Minibinder design against an Actinomycetes carboxymuconolactone decarboxylase family protein

Target sequence: MRTDRDAGRKIRLMMQGKKADTFEAIQRALDPEMFEWTEEFNFGTVWTRPGLDFDDRILIAITALAVQGGPIRNYLHGAIQAGIDPMRIHETLVMLTPYAGFSVAMDALQVWGDVVRSERRRGAIVDCPVEDIDLEYKKPT

Starting binder sequence: SEVREELKEGVKEFLEQPENVREFIQFLRELKAENPDPKISAEIDKLLEEVRGAMMGDPGSLNDMEDFLAED

Computed backbone of the complex, before any changes:
Amino acid sequence: MRTDRDAGRKIRLMMQGKKADTFEAIQRALDPEMFEWTEEFNFGTVWTRPGLDFDDRILIAITALAVQGGPIRNYLHGAIQAGIDPMRIHETLVMLTPYAGFSVAMDALQVWGDVVRSERRRGAIVDCPVEDIDLEYKKPT
Amino acid sequence: SEVREELKEGVKEFLEQPENVREFIQFLRELKAENPDPKISAEIDKLLEEVRGAMMGDPGSLNDMEDFLAED
């Protein structure tokens, strides 16, 4: 019983880092029991099942959210923080194209580009084919 | 700009008291509705996406909010 809650918290800390308490406060403000179910069931039970690596679970979650139009920005940041190879993240989003449609894939890749550039500005090494853009200056066109 | 400073103050207040998430969302929606500037609107959309992810219990970070506070 406590093991599921403890395991869920560990998973959340791996992805949310020092913001874990902030995420908890946000979700508890909506419904405290929904937070407990998220921690104990989603992260403590589903994410801890054997047979699938943590990195693969993140890529699957990003794919599912991107297809349904859900928010992927936090997951993309979390994937970089968790040390997932950025090329794997990039190619996962490209794979949306033949199955979810070109516009879904391009929307996800746009969000990914913003995330990559943000993380590079924070000093992260994010090795993938996203070009850096100097947001402080652009030549007129 | 005056709108950008108002937005920064709202983000700072929210990060200090994240239990006020409903009020913060309403603030963002109202500010977006009042502001035709596409750059400000795009920034608000990124903040809304981060908050919605956190409300759904998604893993991740609030890095874009911190980056936004550090800009300008």

All structures and effects on binding described here were computed, and none was confirmed by experiment.

Candidate 1. With methionine 55 to leucine, serine 61 to asparagine and aspartate 67 to alanine installed, the binder was predicted to be inferior. Met55, in binder helix 3, had rested against the target's Ile26 and Leu30. In helix 4, Ser61 had hydrogen-bonded to target Gln81, and Asp67 had formed a salt bridge with target Arg122, which alanine cannot do. The variant could not be placed reliably, and the starting design remained the incumbent, the best so far.

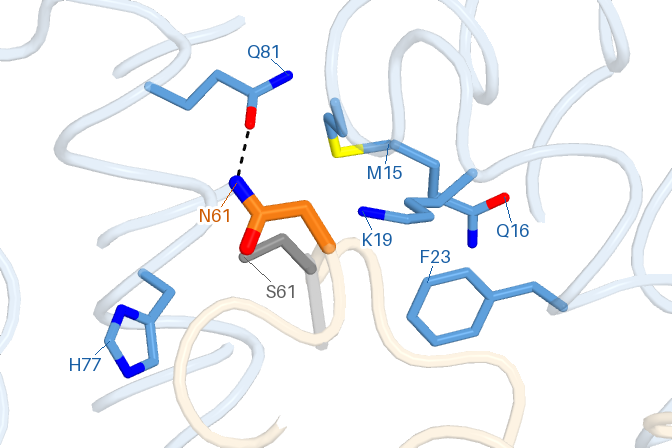
Serine 61 to asparagine near target Lys19, His77 and Gln81, with the old side chain gray, the new one orange and target residues blue. Each close-up shows one of several predicted models, with close polar atoms joined by dashes; the description keeps to bonds found in a majority of the models.

Candidate 2. Predicted affinity following aspartate 72 to glutamine turned out much higher. Neither side chain at the binder's last position made lasting contact with the target, so any effect of removing the charge was presumably indirect. The binder repositioned: Asp58 gained a salt bridge to target Arg73 and the Met56 backbone a hydrogen bond to target Asn74, while Glu49 and Ala54 lost contacts. This became the incumbent.

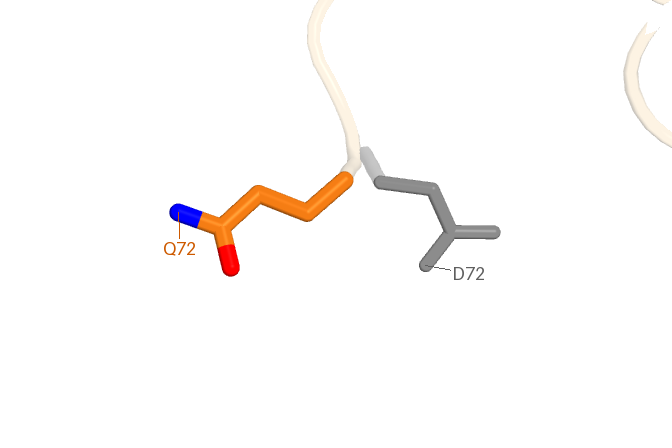
Aspartate 72 to glutamine, with the old binder laid onto the new pose and no target residue close enough to draw.

Candidate 3. Introducing glutamate 19 to isoleucine, valine 21 to isoleucine and glutamate 66 to arginine gave a steep decline in predicted binding. Glu19, in a loop, had only grazed the target, while Val21 in helix 2 had leaned on target Ile26. Glu66 in helix 4 had paired with target Lys19 and Arg122, so reversing its charge plausibly caused repulsion, though that mutation was not isolated. No dependable complex emerged.

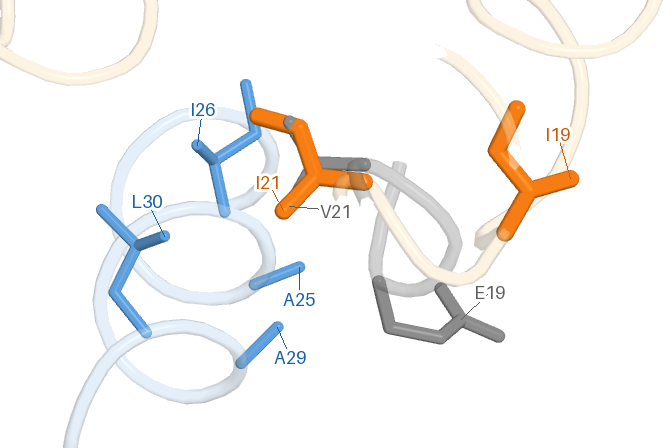
Valine 21 and glutamate 19 to isoleucine, laid onto the earlier pose beside target Ala25, Ile26, Ala29 and Leu30.

Candidate 4. The bottom line on methionine 56 to glutamine was much poorer predicted binding. Met56 in helix 3 had lain against target Pro71, with its backbone bonded to target Asn74. Glutamine only brushed the target's Gln27 and Pro71, and the binder's Asp64 also lost its salt bridge to target Arg73. A polar amide was probably a poor partner for the nonpolar proline ring.

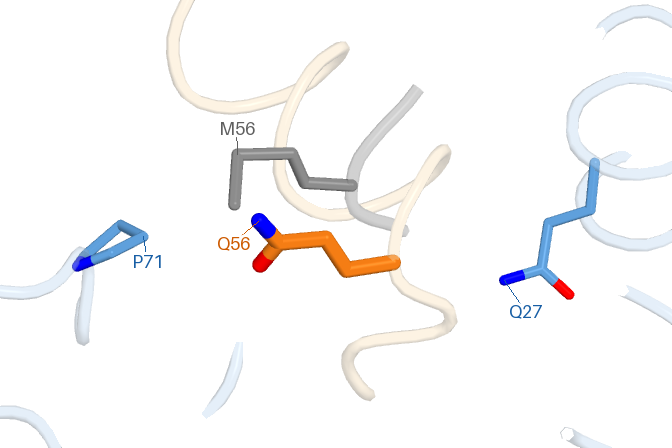
Methionine 56 to glutamine beside target Gln27 and Pro71.

Candidate 5. What proline 59 to leucine did to modelled binding was weaken it greatly. Pro59, at the start of helix 4, had nestled against the target's Phe23, Asn74 and His77. Leucine is larger and leaves the backbone more flexible, which may have mattered in this sequence, but the variant's placement was too uncertain to show a cause.

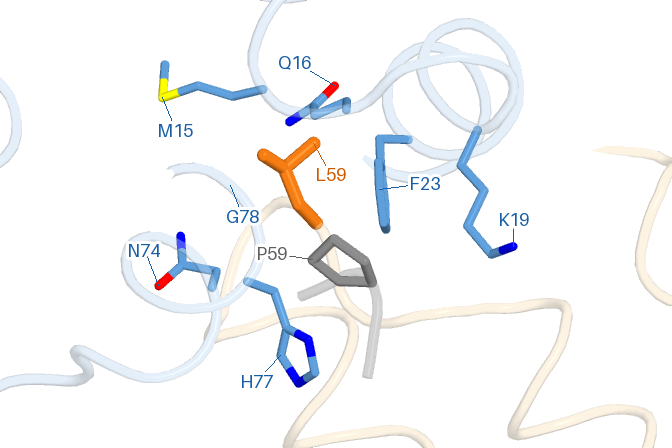
Proline 59 to leucine, laid onto the earlier pose near target Phe23, Asn74 and His77.

Candidate 6. With asparagine 63 to methionine, aspartate 64 to methionine and glutamate 66 to aspartate, all in helix 4, the binder was expected to be inferior. Met63 touched the target's His77, Gln81 and Arg122 but gave up the hydrogen bond to its Lys19. Met64 lost the salt bridge to target Arg73, and the shorter Asp66 reached target Lys19 but no longer Arg122. The binder also moved, breaking the link from Asp58 to target Arg73. The lost charge pairs probably outweighed the added nonpolar contact.

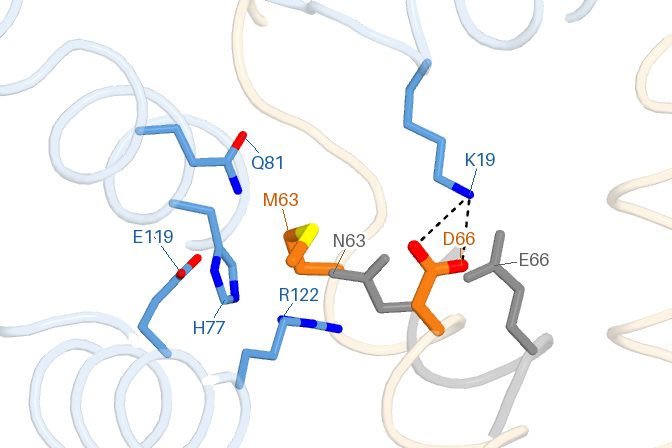
Asparagine 63 to methionine and glutamate 66 to aspartate near target Lys19, His77, Gln81 and Arg122.

Candidate 7. Computed affinity following lysine 46 to arginine, leucine 62 to proline and asparagine 63 to aspartate came out far lower. Arg46 in helix 3 made only slight contact, and Asp63 gained a salt bridge to target Arg122. Pro62, however, lost leucine's hold on the target's Lys19, Thr22 and Phe23, and the binder settled differently. Proline tends to disrupt helices, making it the likeliest of the three causes.

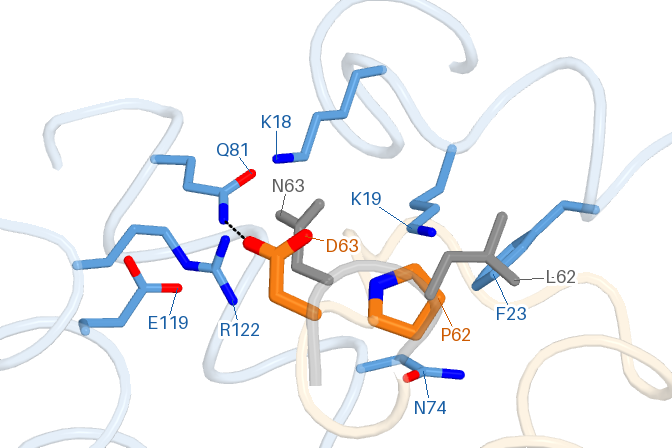
Leucine 62 to proline and asparagine 63 to aspartate near target Lys19, Phe23 and Arg122, with the old binder laid onto the new pose.

Candidate 8. Introducing glutamate 19 to leucine, arginine 22 to leucine and leucine 62 to methionine brought a large drop in predicted binding. Arg22 in helix 2 had hydrogen-bonded to the backbone of target Ala29 and Leu30, which a leucine side chain cannot do. Met62 kept the position nonpolar but changed its shape, and position 19 was peripheral. With no reliable model of the complex, their shares could not be separated.

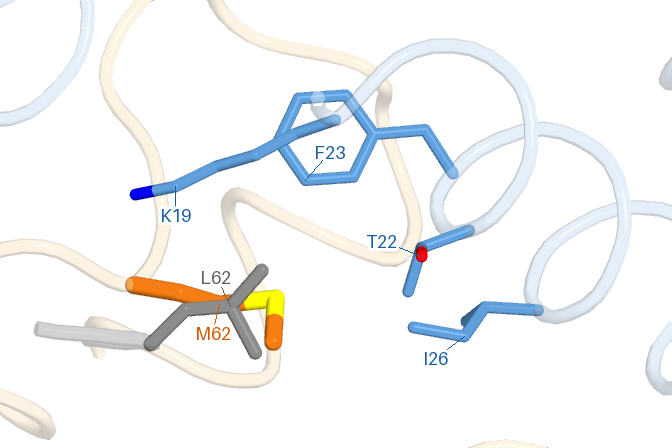
Leucine 62 to methionine beside target Lys19, Thr22, Phe23 and Ile26.

Candidate 9. The bottom line on glutamine 17 to asparagine, methionine 56 to leucine and proline 59 to leucine was improved predicted binding. Loop position 17 stayed clear of the target, and Leu56 preserved methionine's contacts with target Pro71 and Asn74. Leu59 kept the target's Phe23 and His77, left its Asn74, and reached its Gln16, Lys19 and Gln81. Since Leu59 alone had fared badly in candidate 5, its broader fit apparently depended on one or both companions. All three mutations entered the incumbent.

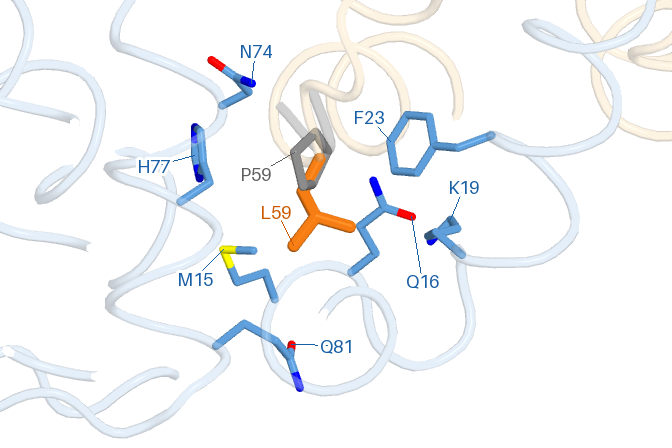
Proline 59 to leucine among target Gln16, Lys19, Phe23, His77 and Gln81.

Candidate 10. What phenylalanine 24 to valine, leucine 31 to glutamine and asparagine 63 to tyrosine did to predicted binding was weaken it sharply. Phe24 and Leu31 in helix 2 had not engaged the target, but such nonpolar residues may support the binder's own fold. Tyr63 replaced a hydrogen-bond partner of target Lys19. The variant's position on the target was left unresolved.

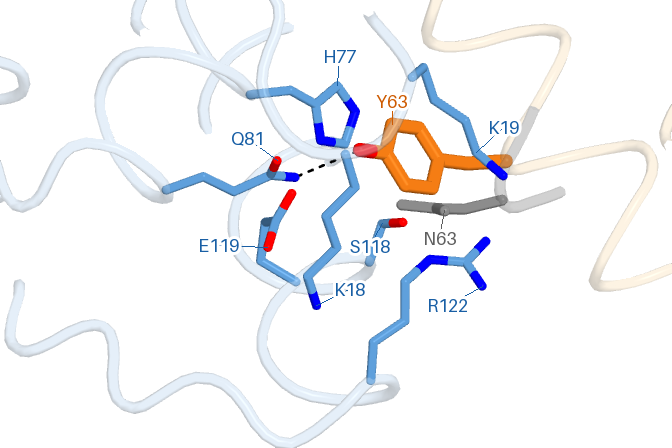
Asparagine 63 to tyrosine near target Lys19, His77, Gln81 and Arg122.

Candidate 11. With asparagine 63 to tyrosine alone, the binder was predicted to be far inferior. The tyrosine lay against the target's Lys19, His77 and Arg122 and hydrogen-bonded to its Gln81. Elsewhere, the binder's Val21 and Met55 lost touch with target Ile26, and Met55 lost its backbone bond to target Gln27. In this sequence, accommodating the ring seemed to come at the expense of the nonpolar patch.

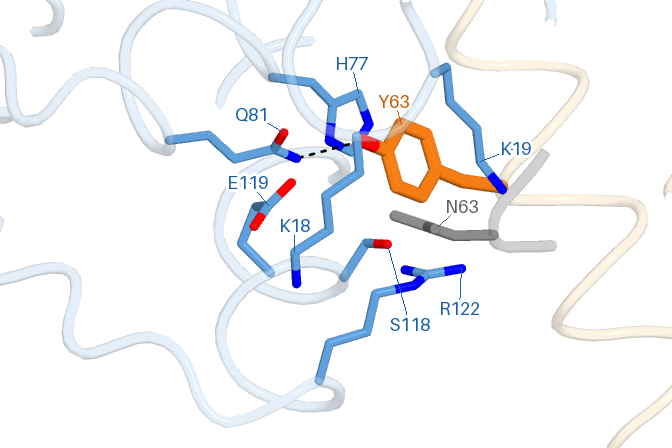
Asparagine 63 to tyrosine amid target Lys19, His77, Gln81 and Arg122.

Candidate 12. Modelled affinity following proline 18 to valine, valine 21 to leucine and leucine 62 to glutamine turned out much lower. Pro18, in a loop, had covered the target's Thr22, Ala25 and Ile26, with Val21 also on Ile26. Gln62 brought a polar group to the site that had met target Phe23. Any of these could have disturbed the nonpolar fit, and no trustworthy binding mode was found.

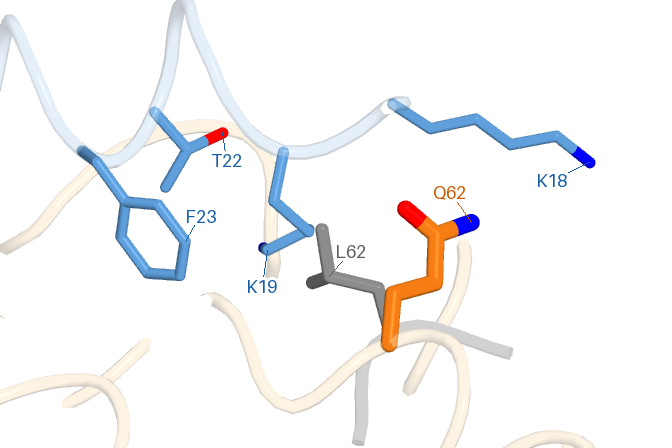
Leucine 62 to glutamine beside target Lys19, Thr22 and Phe23.

Candidate 13. Introducing aspartate 58 to phenylalanine produced a severe decline in expected binding. Asp58, in the loop before helix 4, had sat against the target's Arg73 and Asn74 and formed a salt bridge with the arginine. The variant could not be positioned with confidence, probably because a bulky, uncharged ring could not stand in for the small acid.

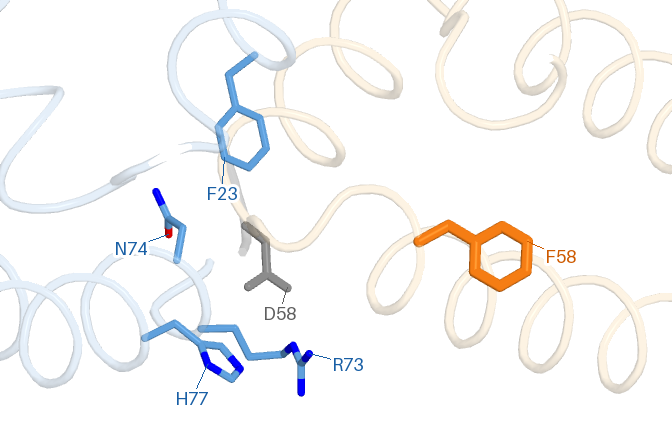
Aspartate 58 to phenylalanine, laid onto the earlier pose near target Phe23, Arg73, Asn74 and His77.

Candidate 14. The bottom line on proline 18 to methionine, alanine 54 to tyrosine and glutamate 66 to asparagine was far poorer predicted binding. The mutations removed the proline lying on target Ile26, added bulk where Ala54 in helix 3 had skimmed target Phe23 and Ile26, and neutralized the partner of target Lys19 and Arg122. Each was a plausible liability, but the modelled complex was too uncertain to choose among them.

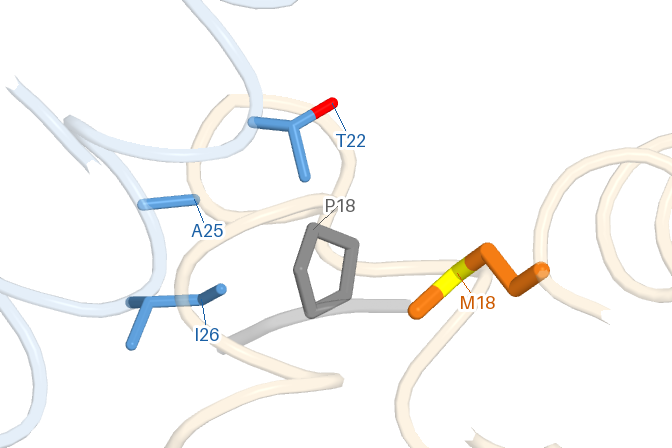
Proline 18 to methionine, laid onto the earlier pose beside target Thr22, Ala25 and Ile26.

Candidate 15. What lysine 39 to glutamate, asparagine 63 to tyrosine and alanine 70 to lysine did to computed binding was strengthen it. Position 39 in helix 3 and position 70 in helix 4 made no persistent target contact before or after. Tyr63 now rested only on target Arg122, without the loss of the target Ile26 contacts seen in candidate 11. One or both charge changes apparently altered how the ring was accommodated, though the contacts did not reveal how. All three were carried into the incumbent.

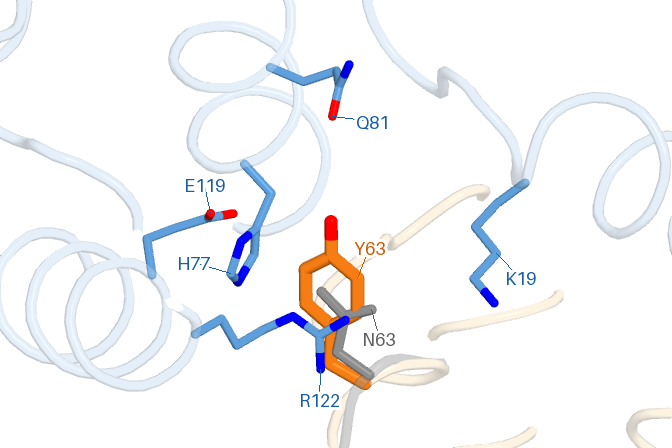
Asparagine 63 to tyrosine near target Lys19, Glu119 and Arg122.

Candidate 16. With phenylalanine 24 to valine, glutamine 26 to alanine and lysine 46 to alanine installed, the binder was expected to be much worse. None of these residues in helices 2 and 3 had held onto the target, yet no reliable complex was obtained. Val24 had also appeared in candidate 10, suggesting that the fold might need the larger phenylalanine.

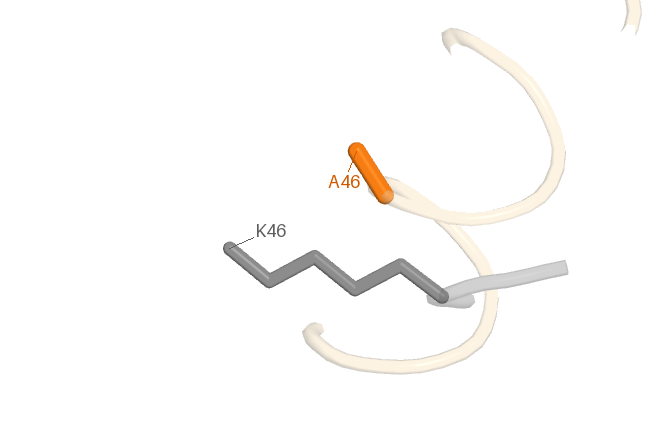
Lysine 46 to alanine, laid onto the earlier pose with no target residue close enough to draw.

Candidate 17. Predicted affinity following glutamate 19 to glutamine, glutamine 26 to alanine and leucine 69 to valine was essentially unchanged. Gln19 grazed target Ala25 and Ala29 as glutamate had, while binder positions 26 and 69, the latter in helix 4, stayed out of the interface. A salt bridge appeared between the binder's Glu50 and target Arg73 without evident benefit, and the incumbent stood.

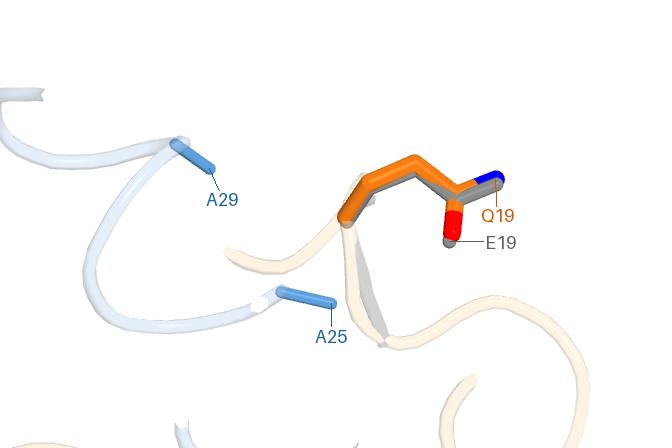
Glutamate 19 to glutamine beside target Ala25 and Ala29.

Candidate 18. Introducing glutamate 6 to lysine, lysine 46 to alanine and leucine 69 to valine gave no real shift in predicted binding. None of these positions, in helices 1, 3 and 4, engaged the target, although the Glu50 salt bridge reappeared. The incumbent was kept. With Ala26 and Ala46 each now tolerated, Val24 became the leading suspect in candidate 16.

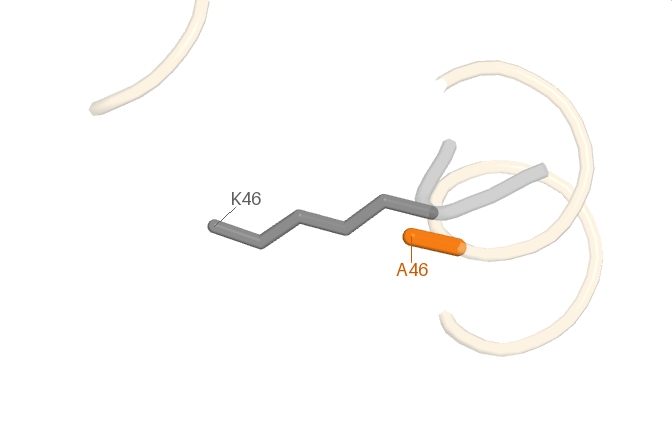
Lysine 46 to alanine, with no target residue close enough to draw.

The best design overall was candidate 15, which combined Asn17, Glu39, Leu56, Leu59, Tyr63, Lys70 and Gln72. It had a confidently modelled interface and was predicted to bind far better than the starting design.

Final binder sequence: SEVREELKEGVKEFLENPENVREFIQFLRELKAENPDPEISAEIDKLLEEVRGAMLGDLGSLYDMEDFLKEQ

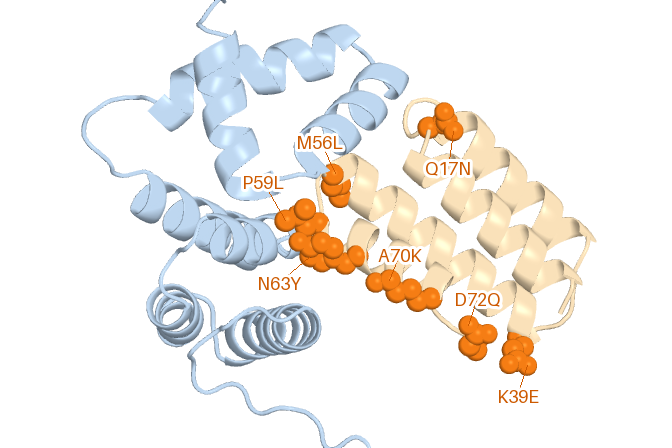
The final complex, with the target pale blue, the binder pale orange and side chains that differ from the start as orange spheres.

The predictions favored nonpolar cover for the target's Phe23, Ile26 and Leu30, supplied by the binder's Phe14, Pro18, Val21, Met55, Leu59 and Leu62, with Arg22 bonding to the target backbone alongside. Binder position 56 suited methionine or leucine against target Pro71. The target's basic residues called for acids: Asp58 and Asp64 for Arg73, and the longer Glu66 to span Lys19 and Arg122.

The predictions disfavored glutamine at binder position 56 and phenylalanine at 58. Less certainly, because these came in combinations, they argued against removing the other acids, replacing Pro18, Arg22 or Leu62, and shrinking Phe24. Leu59 and Tyr63 were favored only with their companion mutations, while Gln72 helped from outside the interface, so each choice was best judged in the context of the whole binder.